A minibinder against an HNH endonuclease

The site on this HNH endonuclease posed a problem of mixed chemistry. Built mostly from loops, it set oily and aromatic side chains among polar and charged ones, and burying such a surface means replacing the hydrogen bonds its polar groups make with water. All structures and binding outcomes here were computed, not measured.

Target sequence: MTGFAPAVRRLIIDRDQGLCARCMYSGAEVHHRRPRGIGGSKDPATNAPANGVLLCPSCHRWIESNRDRARQDGWLVRQGQNPADIPVRYRGEWVLLREDGSIDRYEGTE

Starting binder, a helical protein of 68 residues: SAEEEFIREAVREVRAQEDRRKALVAFYRPFNAYVRAVLGRDPSPEEIEADMERGEELLERVLRLVAQ

This is the structural model for those sequences.
């Protein structure tokens, strides 16, 4: 099945320390910031660490119900963008999630 | 106050951390536990939004105090 490979999923959960990347309550599932789409499984970025964040059920529902705000905060990434280049409002701070699983602080965003 | 006591404890925990990412976990994990204990149940999405906003404000205060 398509999705994050087990090793990548483990890296994402470990990066996020088992906590929701947004609110830091217990995480439940790994969310694709950029949806897979028709050709998504062929693009390596779709299932790379930068495209995955661990979320609690409440934040996952919030993203689904507040798509414009979620996109502004980087929880949703448009097709044609590389998730590693799109900052996300990660635990109260703007960051870039890198393809290797590291996290860099993002400058220039409030 | 309870908030002032939380801030004192948070400064201690955050100051002990080697890098910023660990400092954020050292702040947010106990902050969320504190808010949840006060609430007595799991927060709604709206309450999580309010908690995140308050947490950002308190985090900035804690980071300033650590830098002193």
């Amino acid at each position: 099945m398509t999705g994050f490979a087990p090793a990548v999923r483990r890296l994402i959960i470990d990066r996020d320390q088992g906590l929701c990347a947004r609110c830091m309550y217990s995480g439940a599932e790994v969310h694709h910031r950029r949806p897979r789409g028709i050709g998504g499984s062929k693009d390596p970025a779709t299932n790379a660490p930068a495209n995955g964040v661990l979320l609690c059920p409440s934040c996952h529902r919030w993203i689904e119900s507040n798509r414009d705000r979620a996109r502004q905060d980087g929880w949703l990434v448009r097709q044609g963008q590389n998730p590693a280049d799109i900052p996300v409002r990660y635990r109260g701070e703007w960051v870039l999630l890198r393809e290797d699983g590291s996290i860099d602080r993002y400058e220039g965003t409030e | 106050s309870a908030e002032e006591e939380f801030i004192r404890e948070a400064v201690r925990e955050v100051r002990a951390q080697e890098d910023r990412r660990k400092a954020l976990v050292a702040f947010y994990r106990p902050f969320n536990a504190y808010v949840r204990a006060v609430l007595g149940r799991d927060p709604s999405p709206e309450e999580i939004e309010a908690d995140m906003e308050r947490g950002e404000e308190l985090l900035e205060r804690v980071l300033r105090l650590v830098a002193q």

The first design carried Y28S/N32L/E56D, and its predicted affinity fell below that of the start. It removed an aromatic ring and an amide from binder helix 2 and shortened an acid in helix 3. Neither sequence could be placed reliably on the target, so contacts could not explain the decline.

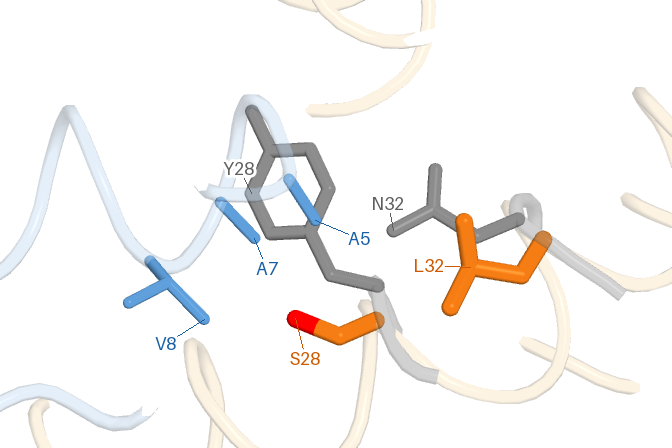
Y28S/N32L near target Ala5, Ala7 and Val8, with the old binder overlaid on the new pose, old side chains gray, new ones orange and target residues blue. These views use one predicted model apiece and draw its polar contacts as dashes; the text follows the consensus of the predictions, so the two can differ.

Compared with the start, the R21E design was predicted to be the weaker binder. The mutation reversed a charge in helix 2, but the binding mode remained uncertain and offered no explanation.

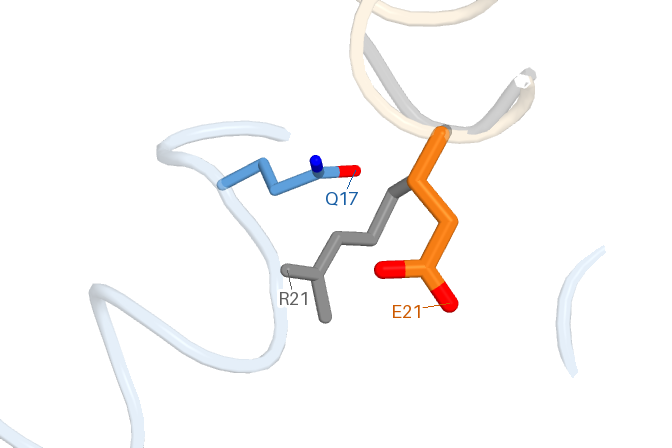
R21E near target Gln17, with the old binder overlaid on the new pose.

Introducing R29Y was expected to improve binding greatly. The binder now had a defined position, with its Tyr29 in helix 2 hydrogen-bonding to the backbone of target Gln17 and resting against target Leu19. Tyrosine probably suited this loop by offering both a stiff nonpolar ring and a polar tip. This became the best design so far.

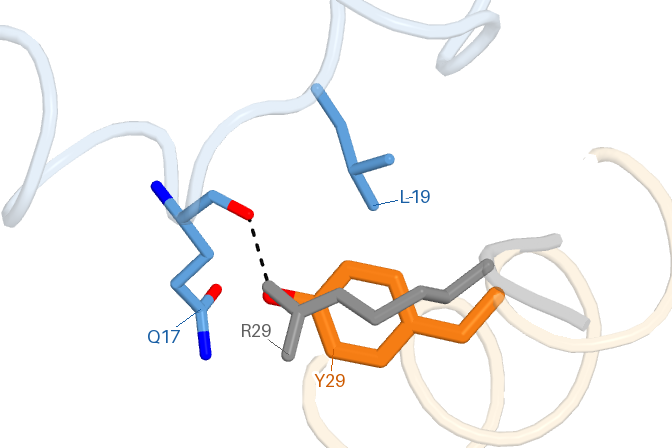
R29Y near target Gln17 and Leu19, with the old binder overlaid on the new pose.

In the modelled complex, N32M/P43F/P45T bound far less favorably than the R29Y design. Binder Asn32 had hydrogen-bonded to the backbone of target Met24 and, like binder loop residue Pro43, touched target Tyr25. Binder Pro45, in helix 3, had met target Pro57 and Arg61. Replacing the amide and both rigid prolines left no reliable placement, though no single mutation could be blamed.

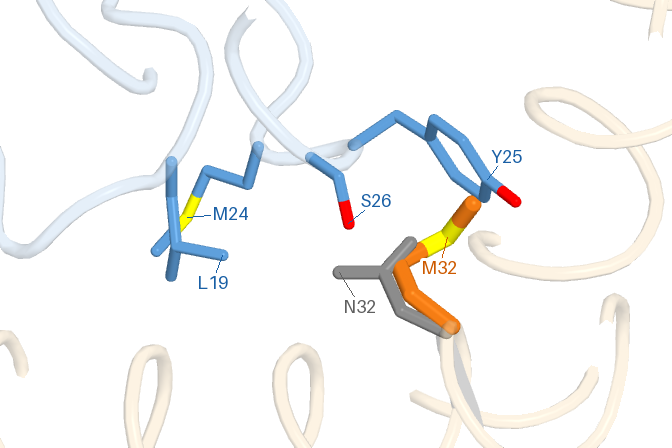
N32M overlaid on the earlier pose, near target Leu19, Met24, Tyr25 and Ser26.

The predicted effect of E5R/R21E/V38E on affinity was strongly detrimental. Binder Glu5 and Val38, in helices 1 and 2, had lacked steady target partners, whereas Arg21 had formed a salt bridge with target Glu93. Turning that attraction into repulsion may have helped unsettle the pose, but the other new charges could also have mattered.

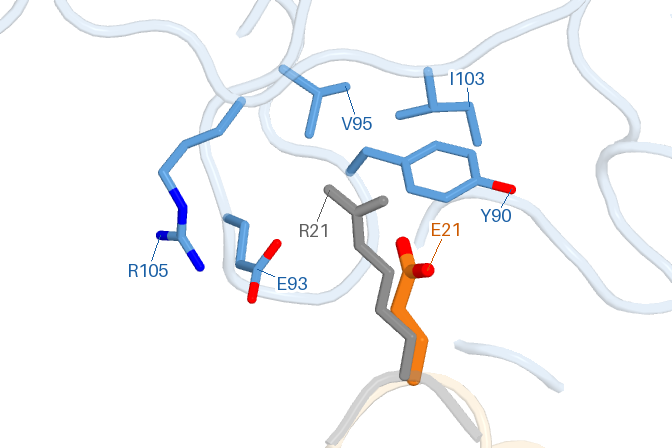
R21E overlaid on the earlier pose, near target Tyr90, Glu93 and Arg105.

With L24E, computed affinity went down. Binder Leu24 in helix 2 had leaned on target Met24, while glutamate found no lasting partner, as might be expected of a charge beside an oily side chain. Binder Pro45 also lost touch with target Pro57.

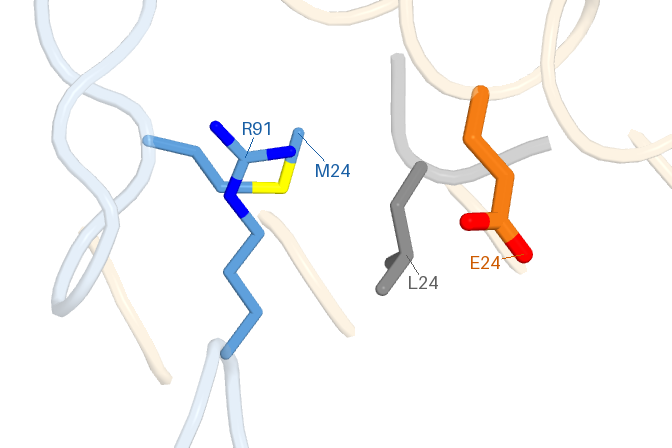
L24E near target Met24 and Arg91.

Against the best design so far, S44G was predicted to bind more weakly. Ser44 in the binder's loop had made no steady contact, and glycine only grazed target Ser58. Binder Arg36 and Asp42 gained hydrogen bonds to target Tyr25, and binder Ile48 reached target Cys23. Two losses may have outweighed these gains: binder Glu46's salt bridge to target Arg61 and binder Pro45's contact with target Pro57.

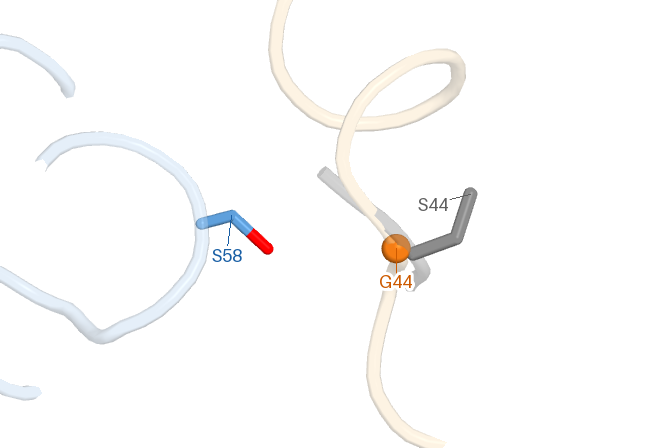
S44G near target Ser58, with the old binder overlaid on the new pose.

Adding P30L/S44G/D51F was expected to strengthen binding greatly. In binder helix 3, Asp51 had lacked a steady partner, but Phe51 lay against target Cys23, Met24 and Tyr25. Binder position 30 stayed out of contact, and Gly44 brushed target Ser58. Binder Arg36 and Asp42 again bonded to target Tyr25, while binder Arg21, Val25 and Pro45 parted from target Glu93, Leu19 and Pro57, respectively. Covering a hydrophobic patch with a ring was a plausible source of the gain, although D51F was never tested alone. All three mutations were carried forward.

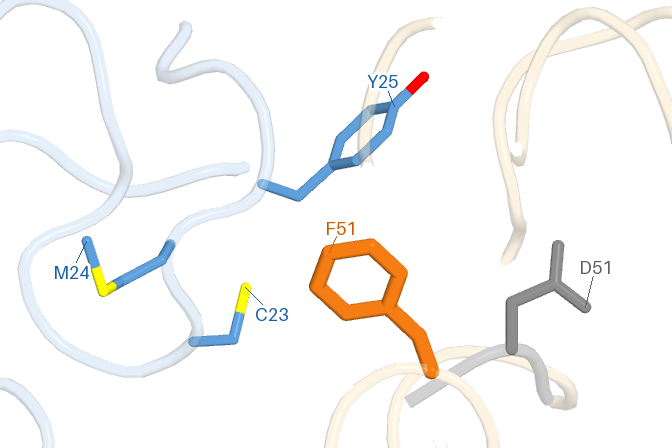
D51F near target Cys23, Met24 and Tyr25.

When modelled with the target, V25E/Y29E/R36H bound about as favorably as the best design so far. These helix 2 positions had contacted target Gln17, Leu19, Tyr25 and Ser26. In a shifted pose, both new glutamates touched target Met24 and the histidine had no steady partner. New salt bridges, from binder Glu25 to target Arg91 and binder Arg20 to target Glu93, perhaps offset losses that included the hydrogen bonds of binder Asn32 and Asp42. The mutations were not kept.

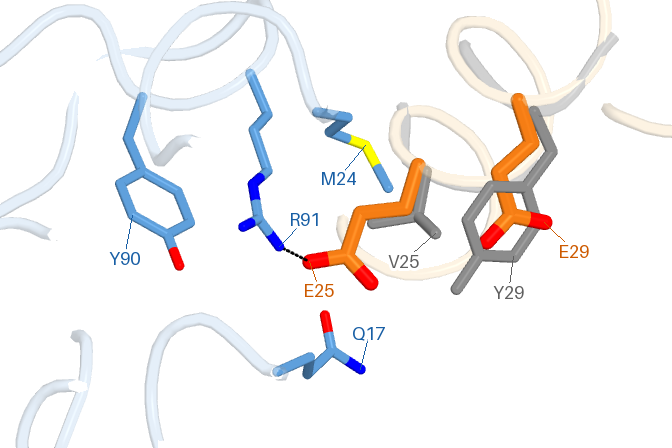
V25E/Y29E near target Gln17, Met24, Tyr90 and Arg91, with the old binder overlaid on the new pose.

For E49F, essentially no effect on affinity was predicted. Binder Glu49 in helix 3 had paired with target Arg22, whereas phenylalanine only skimmed target Ser58. Other contacts came and went, including a restored salt bridge from binder Arg21 to target Glu93, and the exchanges apparently balanced. Glutamate was retained.

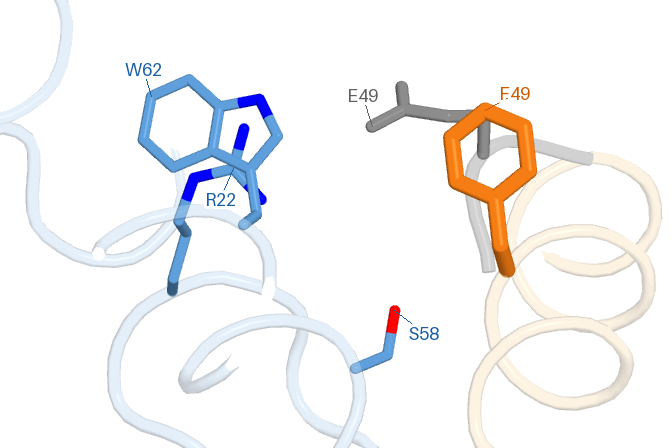
E49F near target Arg22, Ser58 and Trp62.

R21E, made in the design carrying R29Y/P30L/S44G/D51F, raised predicted affinity. Here binder Arg21 had no salt bridge to lose and only grazed target Arg15, Gln17, Tyr90 and Ile103. Glutamate kept just a faint contact with target Gln17. Removing a positive charge near target Arg15 may have helped, though such sparse contacts left the reason uncertain. This became the best design so far.

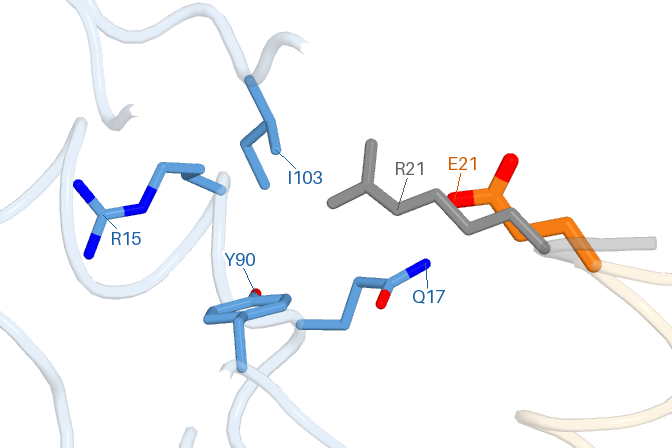
R21E near target Arg15, Gln17, Tyr90 and Ile103.

Relative to that design, Y28F/P43A/P45G was predicted to be a much weaker binder. Binder Tyr28 had covered target Met24, binder Pro43 had met target Tyr25 and made a backbone hydrogen bond to target Ser58, and binder Pro45 had touched target Arg61. No dependable pose remained. Losing both prolines may have loosened the turn into helix 3, but the missing hydroxyl could not be ruled out.

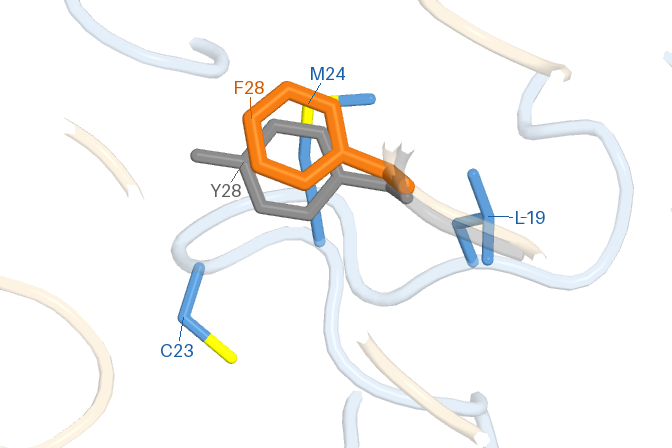
Y28F overlaid on the earlier pose, near target Leu19, Cys23 and Met24.

With A37S introduced, binding was expected to stay about the same. Neither alanine nor serine at this helix 2 position engaged the target steadily, so the added hydroxyl probably had little to do. The mutation was not kept.

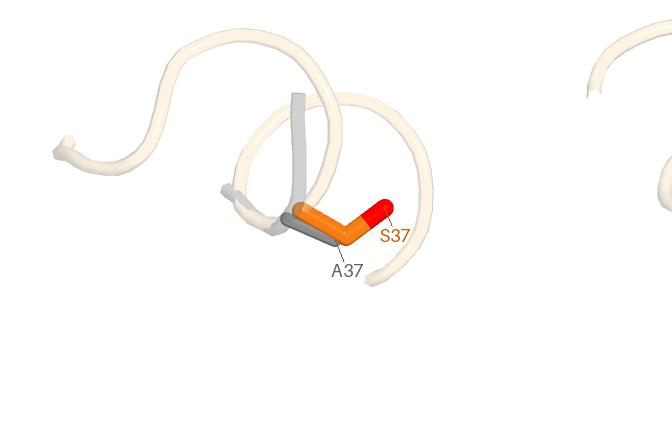
A37S, with no target residue close enough to be drawn.

In the computed complex, N32D bound far less favorably than the best design so far. Binder Asn32 had bonded to the backbone of target Met24 and rested on target Tyr25, but the variant could not be placed with confidence. Aspartate has nearly the same shape, so its charge or its inability to donate a side-chain hydrogen bond was the likely cause.

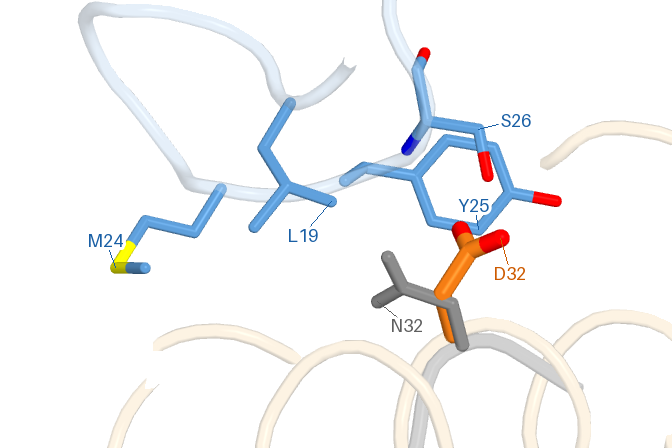
N32D overlaid on the earlier pose, near target Leu19, Met24, Tyr25 and Ser26.

The expected effect of N32K on affinity was severely detrimental. Again the binder lost its defined position. Lysine can donate hydrogen bonds, but its long, charged chain probably could not reproduce asparagine's close fit against target Met24 and Tyr25.

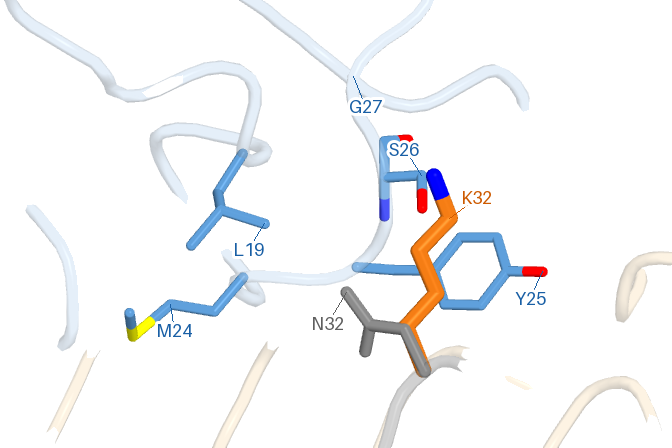
N32K overlaid on the earlier pose, near target Leu19 and Met24 through Gly27.

I48N sent predicted affinity sharply down. Binder Ile48 in helix 3 had touched target Cys23 and Ser58, and asparagine kept only the latter. Although binder Val35 gained contact with target Tyr25, binder Phe51 lost target Cys23, Met24 and Tyr25. This suggested that isoleucine both supplied nonpolar surface and held the neighboring ring in place.

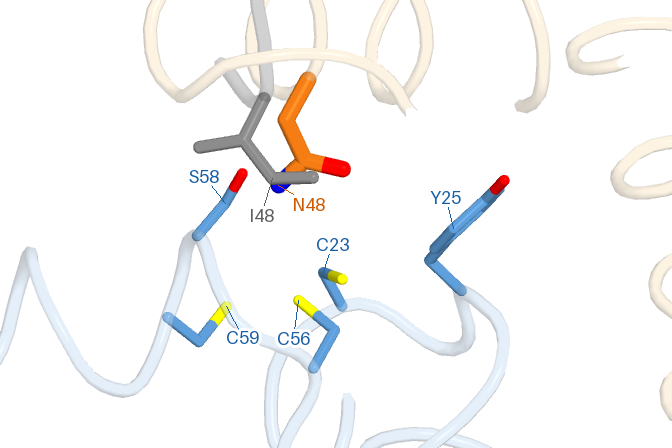
I48N near target Cys23, Tyr25, Cys56, Ser58 and Cys59.

Versus the best design so far, N32R was predicted to bind far more weakly. Asparagine's contacts with target Met24 and Tyr25 gave way to an unresolved pose. Despite its many hydrogen-bond donors, arginine was probably too bulky or too costly to bury here.

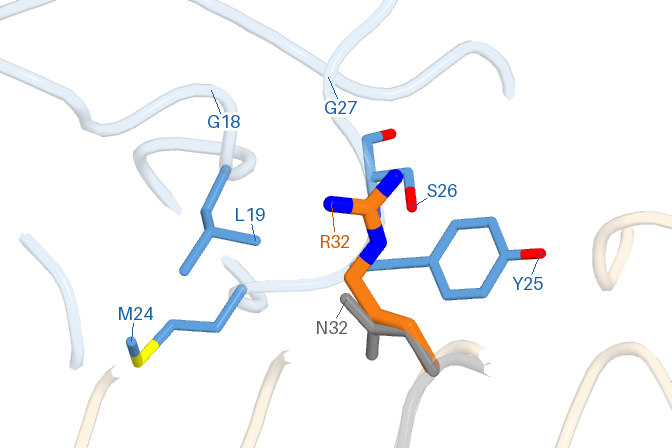
N32R overlaid on the earlier pose, near target Gly18, Leu19 and Met24 through Gly27.

The best design overall carried R21E/R29Y/P30L/S44G/D51F. It had a confidently modelled interface and was predicted to bind far better than the start.

Final sequence: SAEEEFIREAVREVRAQEDREKALVAFYYLFNAYVRAVLGRDPGPEEIEAFMERGEELLERVLRLVAQ

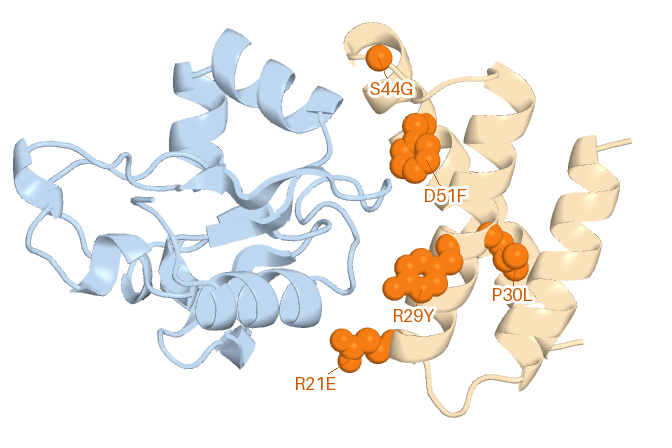
The final complex, with the target pale blue, the binder pale orange and side chains that differ from the start as orange spheres.

The predictions favored a binder that surrounded target Cys23, Met24 and Tyr25 with nonpolar and aromatic side chains: binder Leu24 and Tyr28 from helix 2, and Ile48, Phe51 and Met52 from helix 3. They also favored hydrogen bonds to the target's loop backbone, from a tyrosine at binder position 29 and a compact, neutral asparagine at 32. Binder Arg36 and Asp42 added polar contacts to target Tyr25, while the binder's Pro43, Gly44 and Pro45 lay along target Ser58 and Arg61. The salt bridge from binder Glu49 appeared dispensable, and Tyr29 and Arg36 were replaced without predicted cost only in a shifted pose.

The predictions argued against a charge of either sign at binder position 32, polar replacements at 24 or 48, and designs lacking the prolines at both 43 and 45. They favored binder Glu21 and Gly44 only in context, since each lowered predicted affinity as a single mutation in an earlier design.